Shaping a minibinder for a Streptomyces zf-HC2 domain-containing protein

An arginine stands out on one helix of the target, a zf-HC2 domain-containing protein from Streptomyces, its positive charge bordering a patch of leucine, valine and alanine. An 87-residue helical minibinder was modelled against this site. All structures and binding outcomes here were computed, not measured.

Target sequence: MTNDHDGVRELLAAWAVGALPPGERRRVAPHLAACASCAAEAERLRATVRLLDGSVDGNPGGAVDGRADGVL

Starting binder: GEKEEVLEEIKKIFKKAVQVIKKEGPDIDDVAQVLLALFKYAIKEGGVSIDDLDKLFDEFVKELAKGDERPIVEILKEIFKEVREKL

Predicted complex (target, then binder):
Amino acid sequence: MTNDHDGVRELLAAWAVGALPPGERRRVAPHLAACASCAAEAERLRATVRLLDGSVDGNPGGAVDGRADGVL
Amino acid sequence: GEKEEVLEEIKKIFKKAVQVIKKEGPDIDDVAQVLLALFKYAIKEGGVSIDDLDKLFDEFVKELAKGDERPIVEILKEIFKEVREKL
Repeated sequence: MTNDHDGVRELLAAWAVGALPPGERRRVAPHLAACASCAAEAERLRATVRLLDGSVDGNPGGAVDGRADGVL
Repeated sequence: GEKEEVLEEIKKIFKKAVQVIKKEGPDIDDVAQVLLALFKYAIKEGGVSIDDLDKLFDEFVKELAKGDERPIVEILKEIFKEVREKL
């Protein structure tokens, strides 16, 4: 068991909605490539985000206001 | 202004969550996890308080209950309870 596994699991929902800061995103991506269970959970959460209208906006730089997110 | 816009987006997400639950497909726990992440973001970056979220949700489920959506109301309450415990 790696410490990074538990930490990444806690971040998957934030990753799926695009609310994860760049440093944490860089930690999550390699783990998803190496861990099938986390990758499956991440994909399942992304599917849920799409169902909730993927306009949740994954752009962390403009989260404070209703910026255009290219959902069109 | 900005807080109002964030709350309006959250209300749209509540409406979409009803549609998602009706489809009988998605894992309700996944919906809760996504909502938790969205609420944390709204609180941290959107100027939204937990009290704002409680009031918005309460008003939403009251309107939903008028429309004969009781089973969905109970599911949403369970989801919100789980999210609330983690906020």

The binder's second helix supplied most of the initial contacts. Its Asp30 paired with that arginine, target Arg44, while its Val34, Ala37 and Leu38 covered the nonpolar patch. From the first helix, Lys16 and Val20 rested on target Leu52. Every change below was made in the binder, on the best design so far.

Arginine in place of Gln33, with proline in place of Ile72, was predicted to stabilize the complex. On the second helix, glutamine had simply packed against target Leu45. In a shifted pose, arginine kept that contact, formed a salt bridge with target Glu41 and hydrogen-bonded to the backbone of target Arg9. These bonds plausibly outweighed the nearby positive charges of target Arg9 and Arg44. Binder position 72 made no steady contact, though an indirect effect was possible. Both changes were kept.

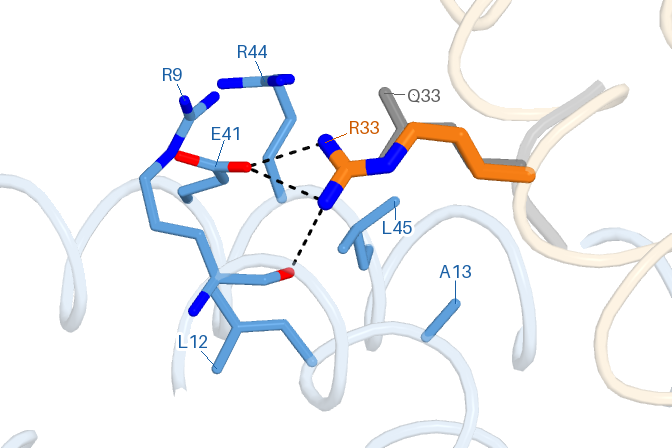
Arginine in place of Gln33 near target Arg9, Glu41 and Leu45, with the old side chain gray, the new one orange and target residues blue. Each close-up shows one of several predicted models, with close polar atoms joined by dashes; some don't hold up in repeat predictions, and the text doesn't count them.

With arginine in place of Pro26 and glutamate in place of Arg33, predicted affinity slipped. The loop proline had packed on target Thr48 and Leu51, which arginine only grazed. Glutamate lost the bonds of Arg33 and faced the like charge of target Glu41, a likely source of repulsion.

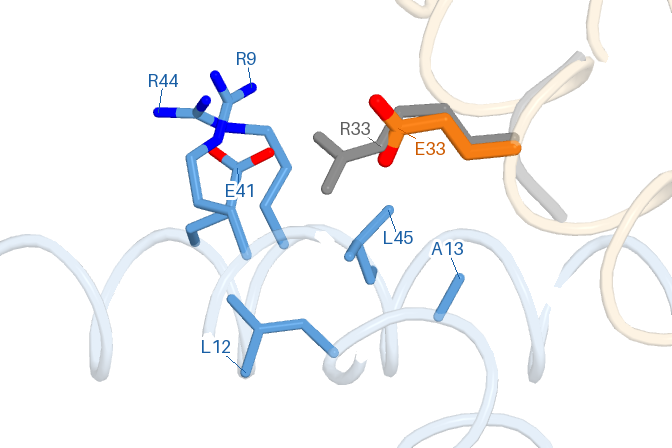
Glutamate in place of Arg33, with target Arg9, Glu41 and Arg44.

A variant with glutamine in place of Lys16, asparagine in place of Asp30 and glutamine in place of Tyr41 probably bound about as well as the best design so far, by prediction. Gln16 held target Leu52 and added Gly54. Asn30 still packed on target Leu45 and Thr48 but gave up the Arg44 salt bridge, which suggested that this pairing was dispensable. Gln41 kept target Ala19 and lost Leu72. The variant was set aside.

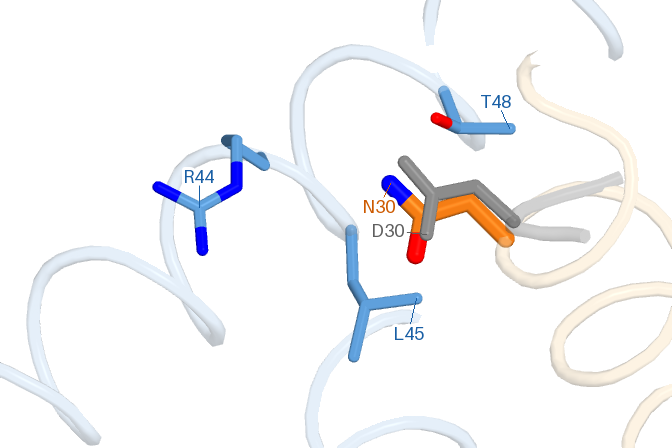
Asparagine in place of Asp30, with target Arg44, Leu45 and Thr48.

Arginine in place of Lys12, with glutamine in place of Tyr41, appeared to leave the binder equally potent in the model. Arg12, on the first helix, only brushed target Asp53. Gln41 again lost target Leu72, and binder Val20 left target Leu51. Neither change was adopted here.

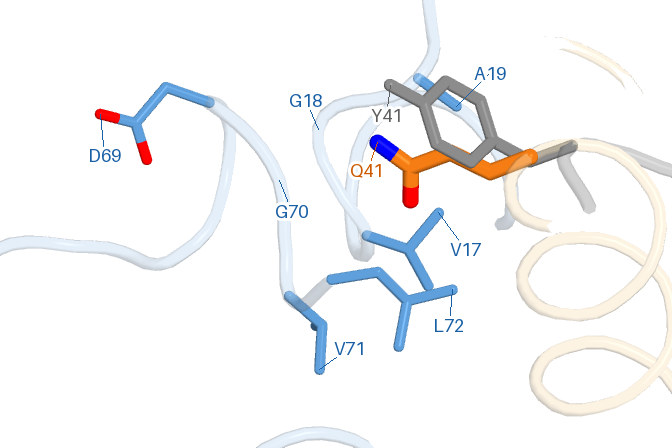
Glutamine in place of Tyr41, with target Val17, Ala19 and Leu72.

Tryptophan in place of Val6, valine in place of Ile13 and phenylalanine in place of Arg33 were predicted to destabilize the complex greatly. Phenylalanine packed on target Arg9 but could supply neither of arginine's polar bonds. Trp6 made no steady contact, while Val13 settled on target Leu52. The pose shifted, and new contacts with target Glu10 and Ala14 apparently failed to compensate as binder Leu38 left target Val17.

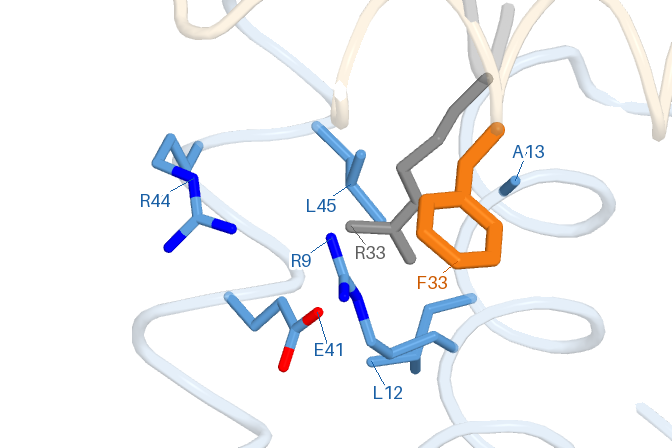
Phenylalanine in place of Arg33, with target Arg9, Glu41 and Leu45.

With glutamine in place of Glu5 and valine in place of Asp30, computed affinity fell sharply. Position 5 lay off the interface. Val30 kept target Leu45 and Thr48, while binder Asp27 took over the salt bridge to target Arg44. Asparagine had been tolerated without that bridge, so its loss was a poor explanation. Perhaps a branched, nonpolar side chain suited this polar edge badly.

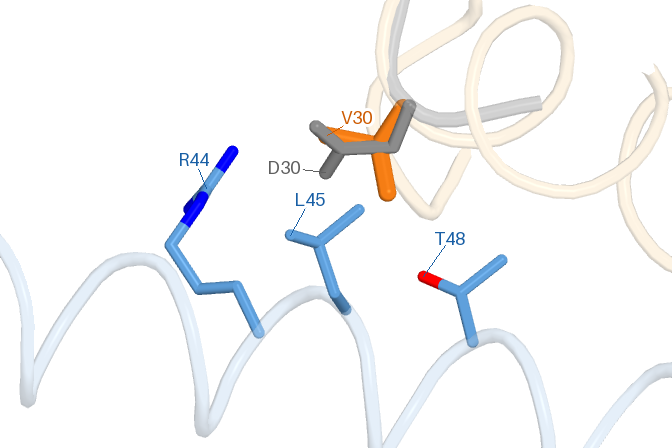
Valine in place of Asp30, with target Arg44, Leu45 and Thr48.

A variant with serine in place of Gly1, leucine in place of Glu4 and glutamine in place of Tyr41 was predicted to bind more strongly than the best design so far. Neither Ser1 nor Leu4 touched the target steadily, and Gln41 kept only target Ala19, as in two variants that had brought no gain. The contacts did not explain the improvement. All three changes were carried forward.

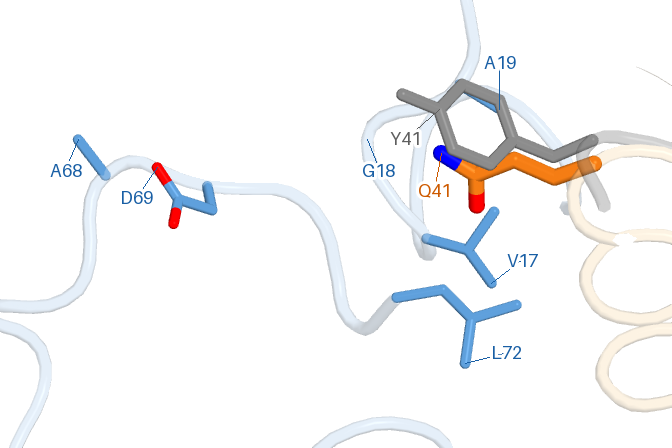
Glutamine in place of Tyr41, with target Val17, Ala19 and Leu72.

Lysine in place of Val6, with tryptophan in place of Val31, seemed to render the modelled binder far less potent. On the second helix, tryptophan packed on target Thr48 and Leu52, which valine had scarcely reached. However, binder Val34 lost target Leu52 and binder Leu38 lost target Leu72, as though the large ring had crowded out existing packing. Lys6 also gave up valine's faint contact with target Leu72.

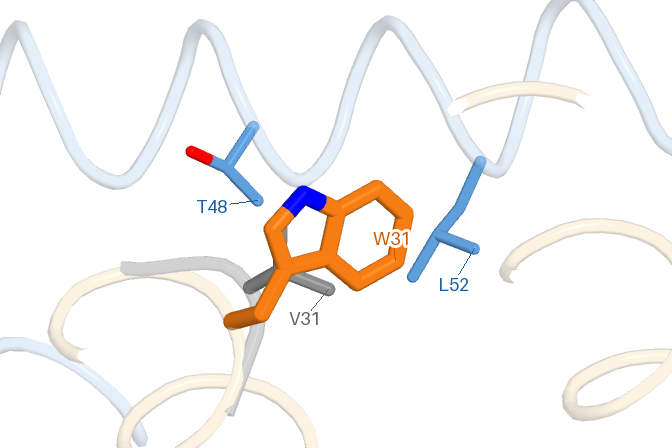
Tryptophan in place of Val31, with target Thr48 and Leu52.

Leucine in place of Arg33, lysine in place of Ala37 and valine in place of Leu38 were predicted to destabilize the complex severely. No reliable binding arrangement emerged, so the new contacts were unknown. Leucine could not reproduce arginine's bonds, lysine put a long, charged chain where alanine had fitted against target Ala13 and Val17, and valine shortened a side chain that had reached target Val17, Val71 and Leu72. Any of these could have contributed.

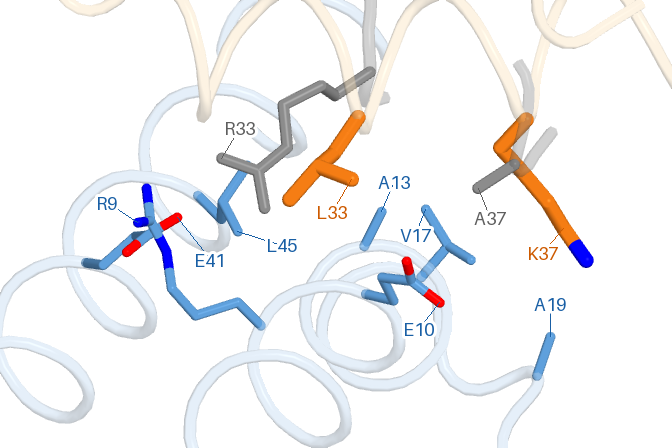
Leucine in place of Arg33 and lysine in place of Ala37, with target Ala13, Val17 and Glu41.

With leucine in place of Val20, histidine in place of Val34 and phenylalanine in place of Leu38, expected affinity dropped steeply. Here too the model could not place the binder with confidence. Val20 had met target Leu51, and Val34 had nestled among target Thr48, Val49 and Leu52. All three replacements were larger, so crowding was plausible, and histidine also brought polar atoms to a largely nonpolar surface.

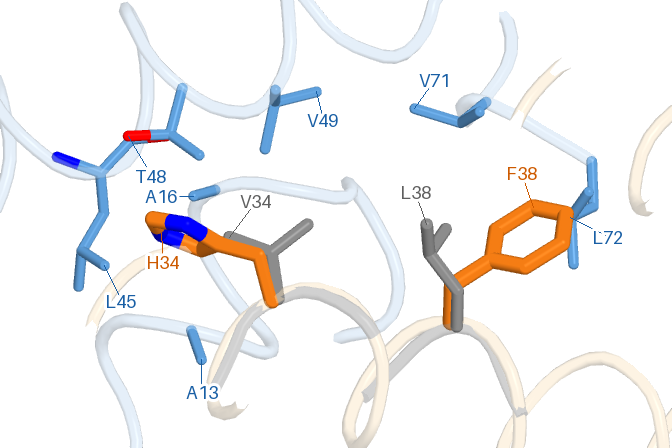
Histidine in place of Val34 and phenylalanine in place of Leu38, laid onto the earlier pose beside target Thr48, Val49, Val71 and Leu72.

A variant with aspartate in place of Arg33, isoleucine in place of Leu38 and isoleucine in place of Ala42 was probably a weaker binder than the best design so far, according to the model. Aspartate, like glutamate before it, set a negative charge near target Glu41. In a shifted pose, Ile38 retained target Val17 but lost Val71 and Leu72, and Ile42 made no steady contact.

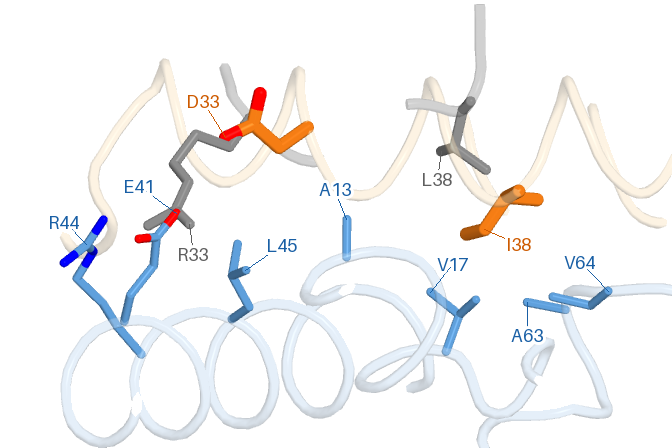
Aspartate in place of Arg33 and isoleucine in place of Leu38, with target Val17, Glu41 and Arg44.

Alanine in place of Glu8, with arginine in place of Lys12, appeared to make the binder more potent in the prediction. Lysine had made no steady contact, whereas arginine now formed a salt bridge with target Asp53 and a hydrogen bond to its backbone. Binder Gln41 also gained target Leu72. Arg12 had brought no gain earlier, so its value seemed to depend on context. Removing Glu8, one helical turn away, may have freed it to face the target. Both changes were kept.

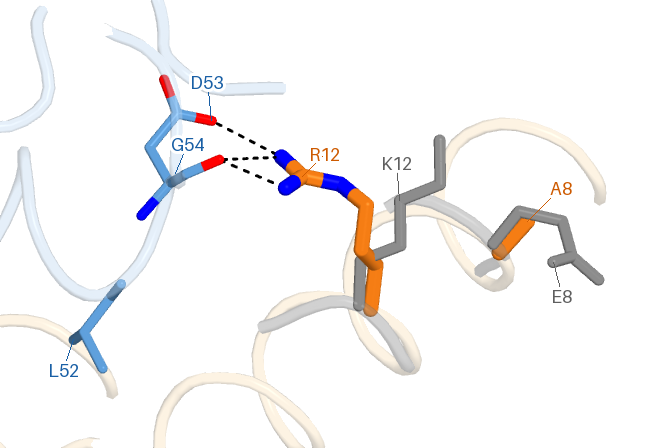
Arginine in place of Lys12 and alanine in place of Glu8, with target Leu52, Asp53 and Gly54.

Phenylalanine in place of Arg12, methionine in place of Pro26 and aspartate in place of Gln41 were predicted to destabilize the complex. Phe12 traded the bonds to target Asp53 for packing on Gly54. Met26 lost proline's hold on target Thr48 and Leu51, and the shorter Asp41 kept target Ala19 but not Leu72. With losses at all three positions, none could be singled out.

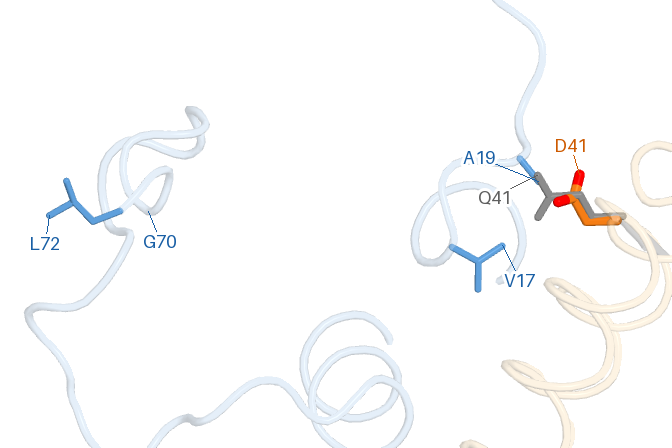
Aspartate in place of Gln41, with target Val17, Ala19 and Leu72.

With alanine in place of Val20 and arginine in place of Glu78, predicted affinity was preserved. Alanine no longer reached target Leu51, suggesting that this peripheral contact contributed little. Binder position 78 stayed off the interface. The variant was not adopted.

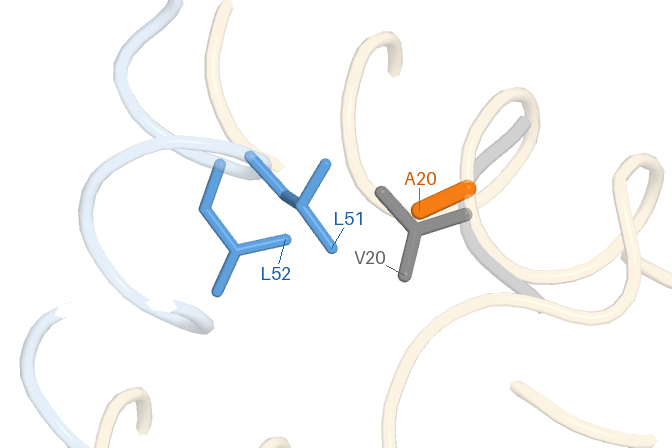
Alanine in place of Val20, with target Leu51 and Leu52.

A variant with isoleucine in place of Leu38, methionine in place of Phe39 and alanine in place of Val83 was expected to bind more weakly than the best design so far. Ile38 again held target Val17 without Val71 or Leu72, and binder Gln41 also lost target Leu72. Isoleucine branches closer to the backbone than leucine, which may have limited its reach. The other two changes made no steady target contact but could have loosened the binder's own fold.

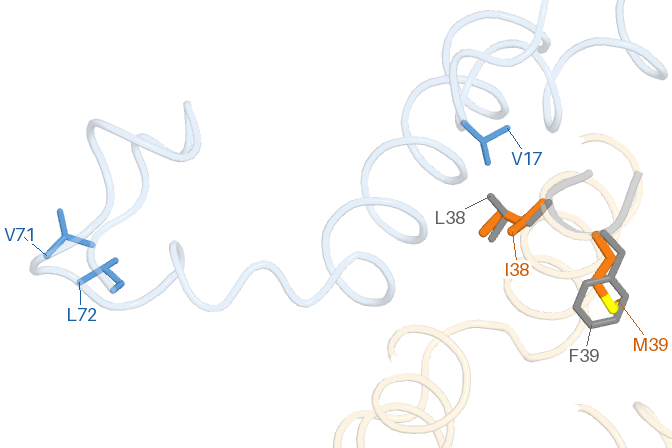
Isoleucine in place of Leu38 and methionine in place of Phe39, with target Val17, Val71 and Leu72.

Arginine in place of both Lys44 and Lys86 seemed to leave modelled potency as it was. Both changes conserved charge. The binder's new Arg44 only skimmed target Ala19, and its Arg86 made no steady contact. Neither was retained.

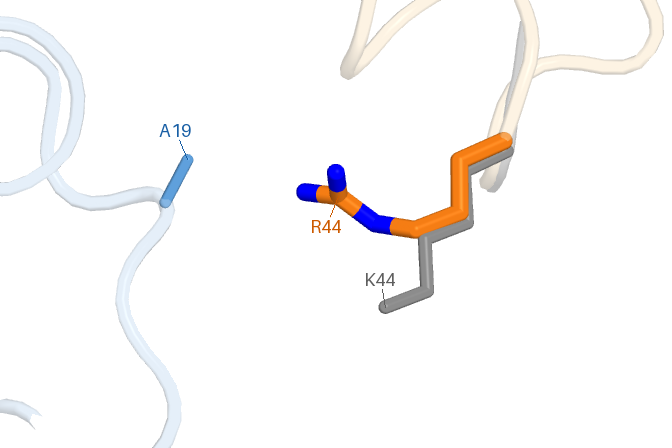
Arginine in place of binder Lys44, with target Ala19.

Valine in place of Ile10, with arginine in place of Ala17, was predicted to destabilize the complex greatly. These first-helix positions lost their light contacts with target Leu72 and Leu52, respectively. The pose shifted, with binder Val34 leaving target Thr48 and binder Leu38 leaving target Val71. Arginine may have been too large for the space alanine had occupied.

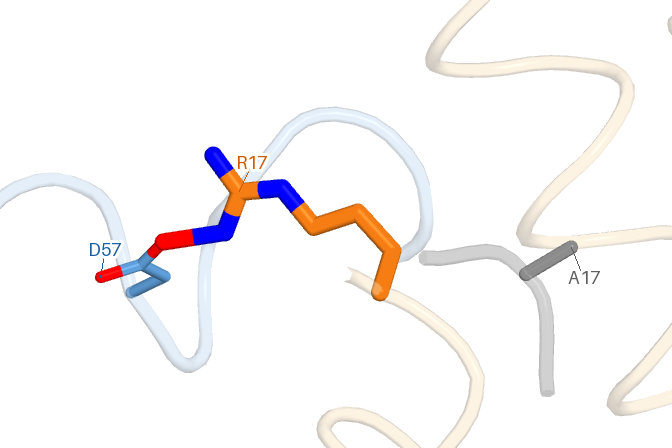
Arginine in place of Ala17 near target Asp57, with the old binder laid onto the new pose.

The best design overall carried Ser1, Leu4, Ala8, Arg12, Arg33, Gln41 and Pro72. It had a confidently modelled interface and was predicted to bind far better than the starting design.

Final binder: SEKLEVLAEIKRIFKKAVQVIKKEGPDIDDVARVLLALFKQAIKEGGVSIDDLDKLFDEFVKELAKGDERPPVEILKEIFKEVREKL

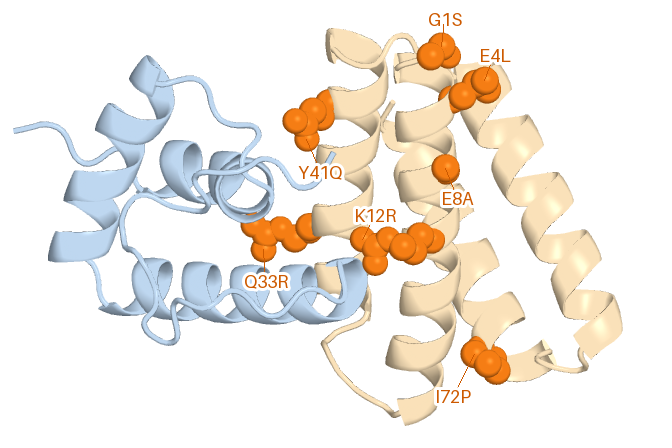
The final complex, with the target pale blue, the binder pale orange and side chains that differ from the start as orange spheres.

For this target, the predictions favored a closely fitted nonpolar center flanked by charge pairs, although the changes always came in groups. In the center, binder Val34 met target Thr48, Val49 and Leu52, a small Ala37 faced target Ala13, and Leu38 spanned target Val17, Val71 and Leu72. On the flanks, the predictions favored arginine at binder position 33 for target Glu41 and the Arg9 backbone, and arginine at 12, accompanied by Ala8, for target Asp53. They also favored proline at binder position 26 and a small polar side chain at 30, while tolerating alanine at 20 and tyrosine or glutamine at 41. They argued against acidic or nonpolar residues at 33, valine at 30, replacing Leu38 even with isoleucine, and added bulk at 17, 31, 34 or 37.